Designing a nanobody against a PIN family toxin

The target is a putative toxin-antitoxin system toxin component of the PIN family, from Alphaproteobacteria.

Target sequence: MKVVIDTNIFVSAIMNADGAPRQVIRLCLEERLVPLISNALFAEYEDVCGRDTLFDDRFISKEERTALLDAFLSSCLWIPIYYLWRPNLRDEGDNHLVELAVGGGASALITANKRDFAQAELLFPQLEIHTAGEFLIRRKL

Starting nanobody, numbered sequentially along its chain: QVQLVETGGGLVQPGGSLRLSCTASGFTGSIRYGTWYRQAPGKQRELVAVIVVLSGRTNYTDSVRGRFTISRDNTKNMVYLQMNSLKPEDTAVYYCNVNLSTSWGQGTQVTVSS

The two are predicted to dock like this:
């Protein structure tokens, strides 16, 4: 199953070993989900994982989160995005996630901030937009 | 269900070497992320080493860097820890993990004493 995973899910997965975000990342490492990646999303992952203030070094070191990001990216399917078309979301910073999901044929976009994607649900009704917990329940994972 | 079995522990003198093995089974994918942890009596489990299987990238906690080497066998779903120049402070139960599994093995005891 192809999915797009917002960076806020990966951050949550690192910081909580028992949460739904961690289970989503585990399913990717186990090859039960196929996370899609684009140039824009890759750049966002590198930027976010490099922000030391988002992480508690007592819980996870920079070395460990860098290695885990590398492992997660190794499970990703790379999607070249050539379109200049925009989905016209209110938050233009989130357009690239919808472009990736539609262009790569993802079944779901997994994010902590569903509100940012309400218009995308109307435009692309085949694209499900869920939190990590909702996704796991809906897909019986 | 993921099953993890650690082997290769034992009693060695300071300066000695051991090779730990981790056999992983009960899952449908391949190992993408391998880890070794250790837990000494009265202490929390700590990270020792990580390997990203496809890239071969490794990392180590500072106290073992240059002495320990993590490796894998992609064809056998195995992860290894070569431990050289062992010190008494390396005494612990060693645990592997793969792909952030919620399952844990029983670990393997490493004891370094004269």
């Amino acid at each position: 199953m192809k999915v797009v995973i917002d960076t806020n899910i990966f951050v949550s997965a690192i910081m909580n070993a028992d949460g739904a975000p961690r289970q989503v990342i585990r399913l990717c490492l186990e090859e039960r989900l196929v996370p899609l990646i684009s140039n824009a999303l890759f750049a966002e992952y590198e930027d976010v994982c490099g922000r030391d203030t988002l992480f508690d070094d007592r819980f996870i070191s920079k070395e460990e989160r860098t290695a885990l990001l590398d492992a997660f990216l190794s499970s990703c399917l790379w999607i070249p995005i050539y379109y200049l078309w925009r989905p016209n979301l209110r938050d233009e910073g989130d357009n690239h996630l919808v472009e990736l999901a539609v262009g790569g044929g993802a079944s779901a976009l997994i994010t902590a901030n569903k509100r940012d994607f309400a218009q995308a649900e109307l435009l692309f009704p085949q694209l499900e937009i869920h939190t990590a917990g909702e996704f796991l329940i809906r897909r019986k994972l | 269900q993921v099953q993890l079995v650690e082997t290769g522990g034992g009693l060695v003198q300071p300066g000695g070497s051991l090779r730990l093995s981790c056999t992983a089974s009960g899952f449908t994918g391949s190992i993408r992320y391998g880890t070794w942890y250790r837990q000494a009596p009265g202490k929390q489990r700590e990270l020792v080493a990580v390997i990203v299987v496809l890239s071969g990238r490794t990392n180590y906690t500072d106290s073992v860097r240059g002495r320990f080497t993590i490796s894998r066998d992609n064809t056998k779903n195995m992860v290894y820890l070569q431990m050289n120049s062992l010190k008494p402070e390396d005494t612990a139960v060693y645990y592997c993990n793969v792909n952030l599994s919620t399952s844990w093995g029983q670990g393997t005891q490493v004891t370094v004493s004269s």

All structures and binding outcomes here are computational estimates, and none has been measured.

1. How does V50N, in the binder's CDR2, compare with the starting design, the first reference? Result: The replacement is predicted to be beneficial. Val50 only grazes target Ala67, and Asn50 brushes both Ala67 and Glu64, while binder Arg57 gains packing against Ala67. A compact polar side chain may suit this spot beside a glutamate, though such faint contacts offer little explanation. This candidate becomes the reference.

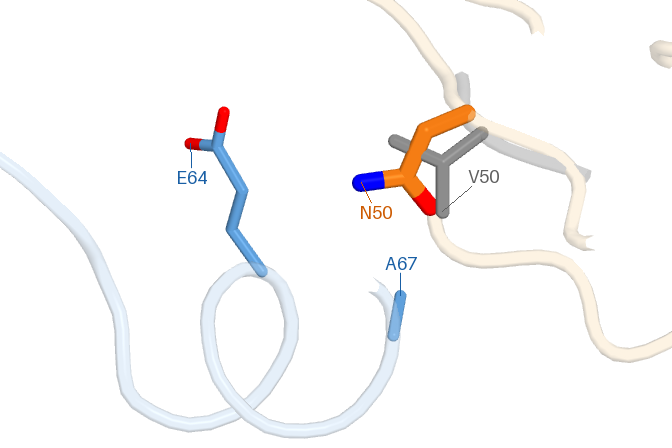
V50N beside target Glu64 and Ala67, with the old side chain in gray, the new one in orange and target residues in blue. The close-ups each come from a single predicted structure, whose polar contacts are dashed; the discussion ignores those that don't recur across predictions.

2. What happens when S30R puts an arginine in CDR1? Result: The change is predicted to be neutral. Ser30 hydrogen-bonds to target Glu31, whereas Arg30 only skims Leu29 and Glu31. The lost bond appears to matter little, and the new positive charge finds no salt bridge. The reference keeps Ser30.

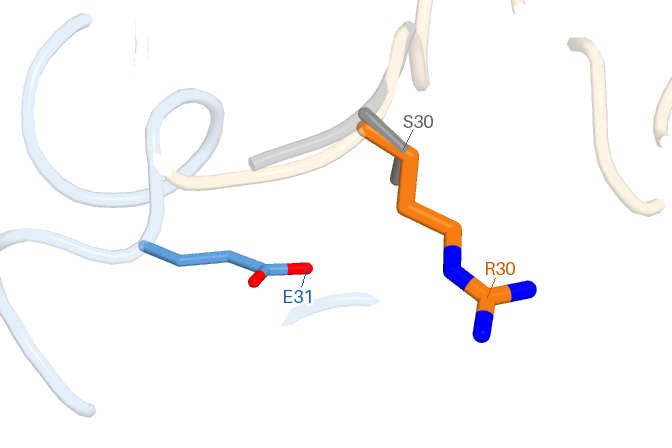
S30R shown with target Glu31.

3. What is the effect of L54S, which trades a CDR2 leucine for serine? Result: The candidate is expected to be a stronger binder. Leu54 rests against target Ser74, while Ser54 has only marginal contact with Asp70 and Ser74. Elsewhere, binder Arg32 gains a hydrogen bond to the backbone of target Leu29. Removing a bulky hydrophobic group from this polar patch may let neighboring residues settle better. L54S joins V50N in the reference.

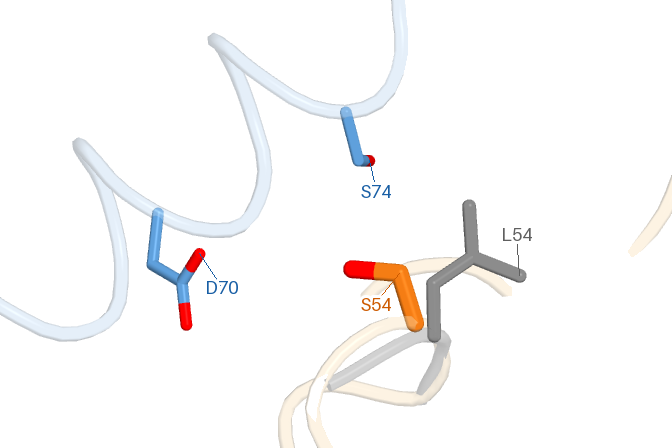
L54S shown with target Asp70 and Ser74.

4. How does the binder fare with R32Y in CDR1? Result: This replacement is predicted to be severely damaging. Binder Arg32 forms a salt bridge with target Glu31, hydrogen-bonds to the backbones of Leu29 and Ser74 and to the Ser74 side chain, and lies against Leu29, Glu31 and Ser75. Tyr32 merely packs against Leu29 and Glu30. The nanobody shifts, with binder Tyr33 losing its packing against target Ala67, and binder Val52 against Ala67 and Asp70. Tyrosine probably cannot stand in for a charged group that donates hydrogen bonds in several directions. Arg32 stays.

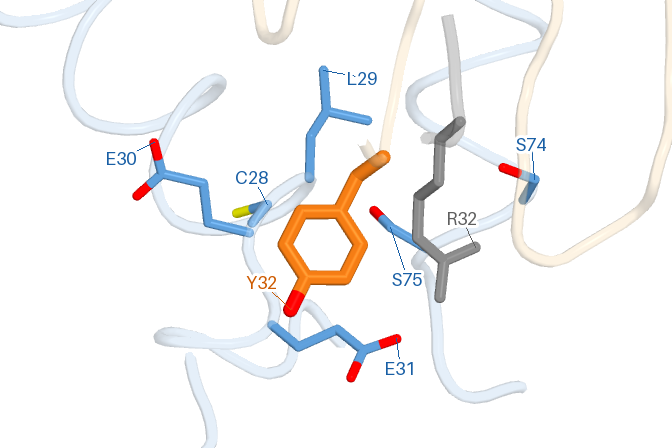
R32Y among target Cys28, Leu29, Glu30, Glu31, Ser74 and Ser75.

5. What follows from S55H in CDR2? Result: The candidate is inferior by the score. Ser55 hydrogen-bonds to target Asp70, but His55 makes no lasting contact. Binder Arg32 also loses its bond to the target's Leu29 backbone, and binder Arg57 its packing against Ala67. The short hydroxyl seems to meet the carboxylate in a way the larger ring cannot, and Ser55 is retained.

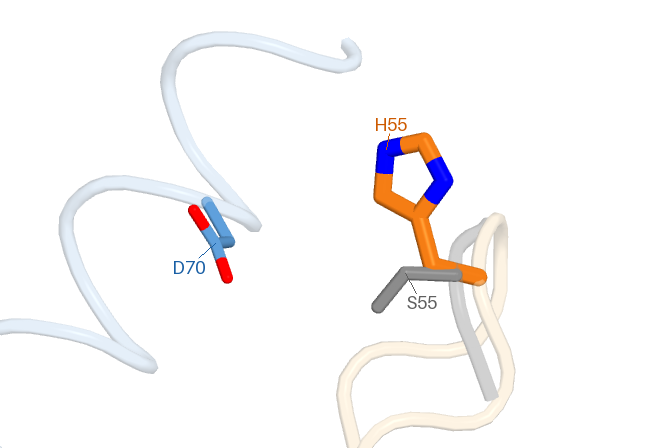
S55H shown with target Asp70.

6. How does S30R perform now that the reference carries L54S? Result: It is predicted to be tolerated, with no clear gain. In this reference Ser30 only brushes target Leu29 and Glu31, and Arg30 forms a salt bridge with Glu31. However, binder Arg32 loses its bond to the Leu29 backbone, and binder Tyr33 its packing against target Ala67. These changes may cancel, or the new salt bridge may simply be worth little. The reference is unchanged.

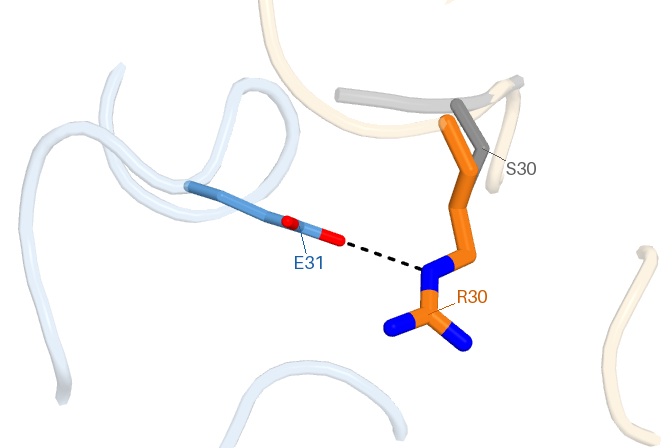
S30R beside target Glu31.

7. What does R57F, an aromatic replacement in CDR2, do? Result: A much weaker binder is expected. Both side chains pack against target Ala67, but only Arg57 makes a salt bridge with Asp70. The bond from binder Arg32 to the target's Leu29 backbone also disappears. Since the packing survives, the missing charge pair is the likeliest cause. The reference keeps Arg57.

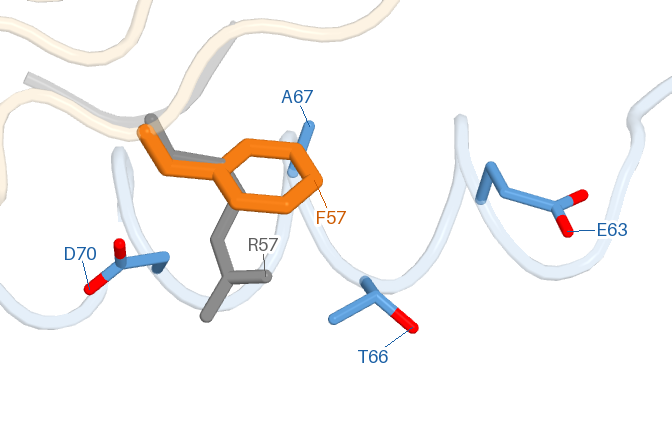
R57F with target Glu63, Thr66, Ala67 and Asp70.

8. How does Y33H, exchanging one ring for another in CDR1, turn out? Result: It is predicted to be strongly deleterious. Tyr33 lies across target Ala67, Leu68 and Ala71, a nonpolar patch on a helix. With His33 the nanobody cannot be placed reliably, so its new contacts are unknown. The smaller, more polar ring probably covers that patch poorly. Tyr33 remains.

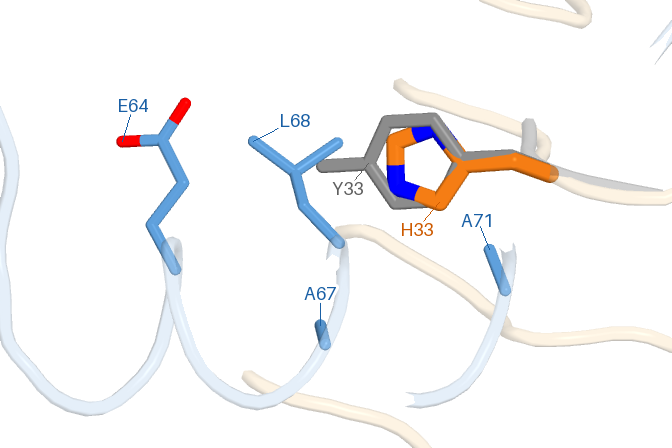
Y33H with target Glu64, Ala67, Leu68 and Ala71.

9. What comes of revisiting CDR2 position 50 with N50R? Result: By the score, the candidate is inferior to the reference. Asn50 lightly touches target Glu64 and Ala67, while Arg50 packs against Glu64 and forms a salt bridge with it. Meanwhile binder Leu47 loses its packing against Glu64, and binder Ser55 and Arg32 lose their hydrogen bonds to target Asp70 and the Leu29 backbone, respectively. The long side chain seems to gain its partner at the expense of existing contacts. Asn50 is kept.

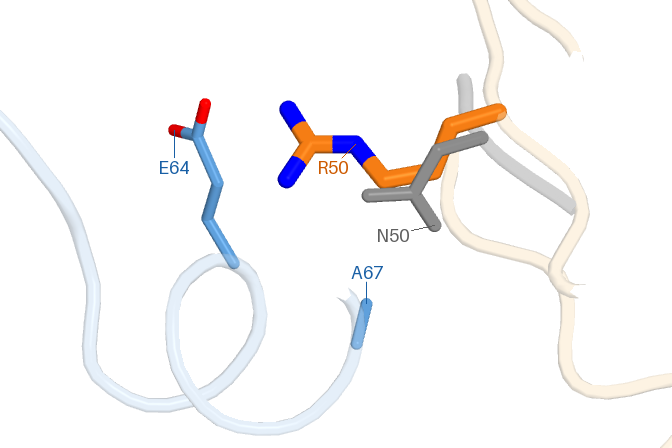
N50R beside target Glu64 and Ala67.

10. What is the outcome of N99D, which turns a CDR3 amide into a carboxylate? Result: The replacement is predicted to be highly damaging. Asn99 and Asp99 both rest against target Leu29, so the contacts do not explain the difference. A negative charge may be costly beside that hydrophobic residue and near the target's acidic Glu30. The reference retains Asn99.

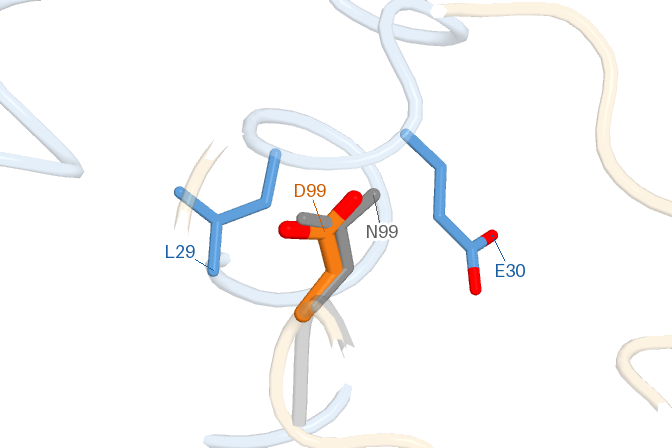
N99D shown with target Leu29 and Glu30.

11. How does the neighboring CDR3 position respond to L100D? Result: This candidate is expected to be a far weaker binder. Leu100 nestles against target Arg22, Leu29 and Leu68, and its backbone hydrogen-bonds to Arg26. The Asp100 candidate yields no dependable binding arrangement. Although the target's arginines could in principle pair with aspartate, the site appears to need hydrophobic bulk. Leu100 stays.

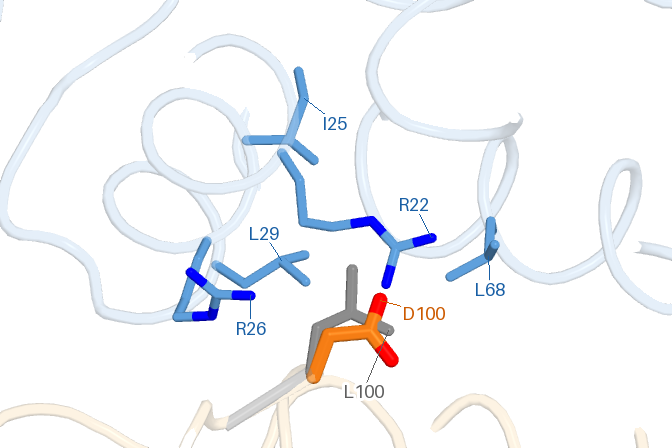
L100D laid onto the reference's pose, with target Arg22, Ile25, Arg26, Leu29 and Leu68.

12. What happens with Y33R in CDR1? Result: The candidate is far inferior by the score. The reference's Tyr33 covers target Ala67, Leu68 and Ala71, whereas with Arg33 the position of the nanobody is uncertain. Taken with Y33H, this suggests that the patch calls for a broad, largely nonpolar ring, which neither histidine nor arginine supplies. The replacement is not carried forward.

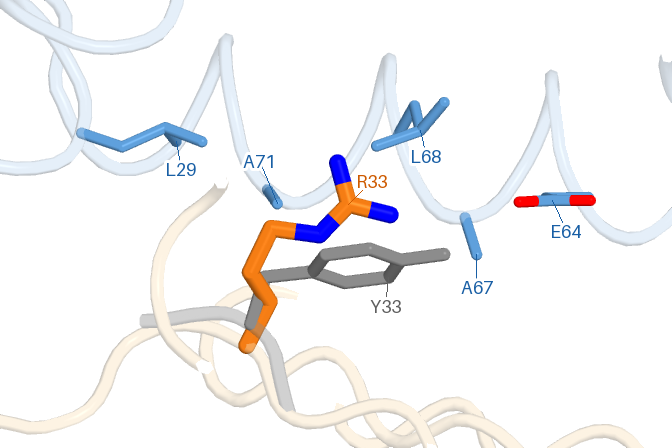
Y33R laid onto the reference's pose, with target Leu29, Glu64, Ala67, Leu68 and Ala71.

13. What does adding a methyl group through G29A do in CDR1? Result: The predicted effect is neutral. Binder Gly29 scarcely reaches target Glu31, while Ala29 packs against Glu30 and Glu31. There is room for the methyl group, but touching these charged residues probably earns little. The reference keeps Gly29.

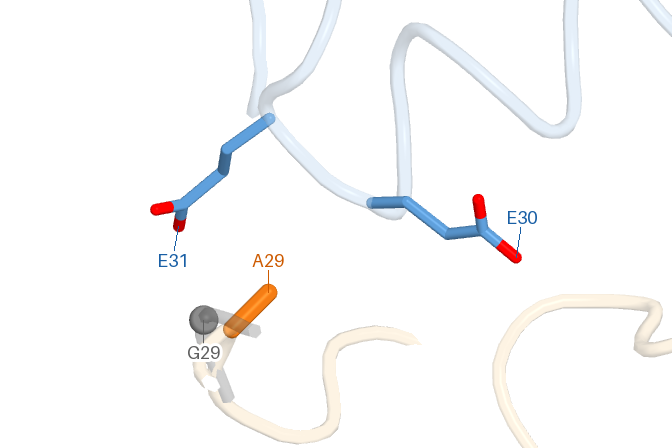
G29A beside target Glu30 and Glu31.

14. How does T28R, also in CDR1, compare with the reference? Result: It is predicted to be tolerated, without advantage. Thr28 and Arg28 each make only glancing contact with target Glu30, and binder Arg32 loses its bond to the target's Leu29 backbone. Position 28 seems too peripheral for the added charge to count, and Thr28 remains.

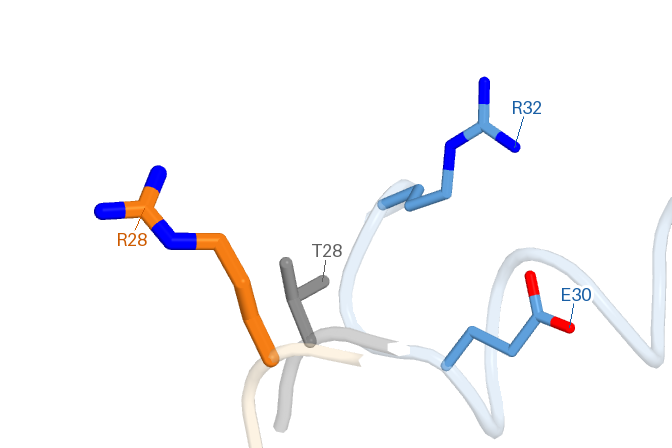
T28R shown with the target's Glu30 and Arg32.

15. What results from N59K, which places a lysine in CDR2? Result: The change is predicted to be severely deleterious. Asn59 sits against target Glu63, but with Lys59 no trustworthy model of the complex emerges. Lysine would seem to complement the target's Glu63 and Glu64, yet its length may not fit here. Without new contacts to inspect, that remains a guess. Asn59 is retained.

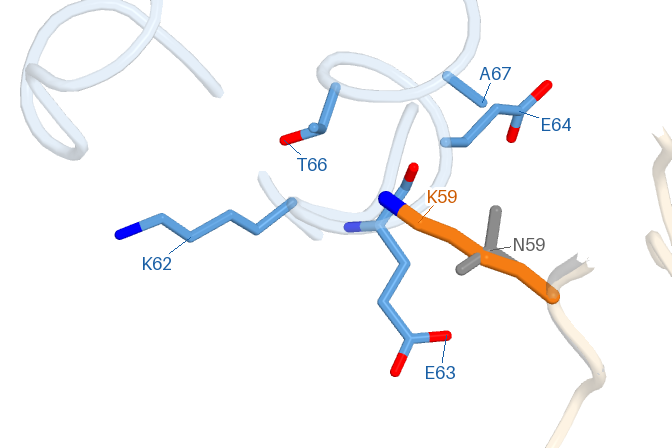
N59K laid onto the reference's pose, with target Lys62, Glu63, Glu64, Thr66 and Ala67.

16. What is the effect of shortening a CDR2 side chain with V52A? Result: The replacement is predicted to be advantageous. Like Val52, Ala52 packs against target Ala67, Asp70 and Ala71. Binder Asn50 gains a hydrogen bond to the target's Glu64 backbone, and binder Arg57 gains packing against Thr66 and Asp70. In exchange, binder Arg32 loses its bond to the Leu29 backbone, and binder Tyr33 its packing against Ala67. The smaller side chain may let CDR2 sit closer to the helix. This candidate becomes the reference.

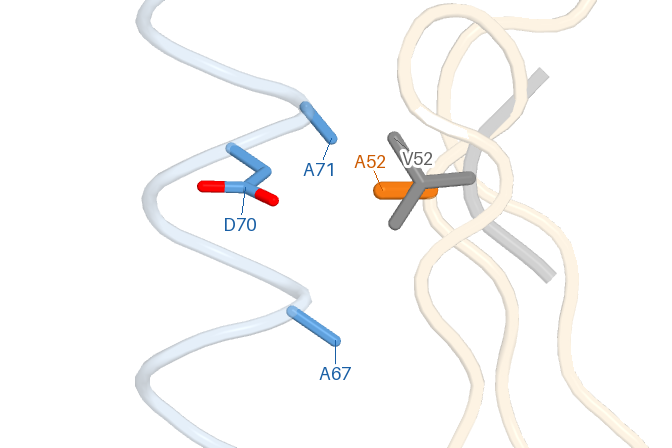
V52A with target Ala67, Asp70 and Ala71.

The best design overall carries V50N, V52A and L54S. Its interface is modelled with confidence, and it is expected to be a much stronger binder than the starting nanobody.

Final sequence: QVQLVETGGGLVQPGGSLRLSCTASGFTGSIRYGTWYRQAPGKQRELVANIAVSSGRTNYTDSVRGRFTISRDNTKNMVYLQMNSLKPEDTAVYYCNVNLSTSWGQGTQVTVSS

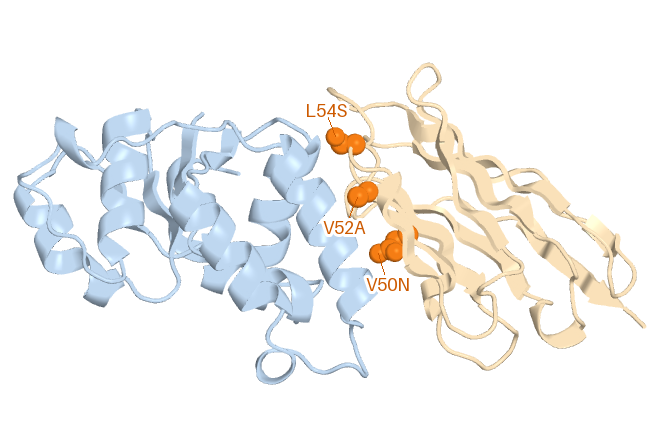
The whole final complex, with the target in pale blue, the binder in pale orange and the side chains that differ from the start as orange spheres.

The predictions favor a binder that covers the target's nonpolar helical surface and pairs with particular acidic residues around it. Binder Tyr33 supplies a large ring over target Leu68 and Ala71, and binder Leu100 supplies hydrophobic bulk against Arg22, Leu29 and Leu68. Arginine is favored at binder position 32, for target Glu31 and Ser74, and at position 57, for Asp70. The rest of the CDR2 contact surface does best with compact side chains: Asn50 by target Glu64, Ala52 against the helix, Ser54 near Ser74, Ser55 bonded to Asp70, and Asn59 against Glu63 and Glu64.

The predictions argue against aspartate at binder positions 99 and 100, histidine or arginine at 33, aromatic replacements for the arginines at 32 and 57, and larger, basic side chains at 50, 55 and 59. Positions 28 to 30 accept the replacements tried but gain nothing from them. Adding positive charge near the target's glutamates brings no predicted benefit, even when a salt bridge forms. The modelled gains come from making CDR2 side chains smaller or more polar while keeping the main anchoring residues in place.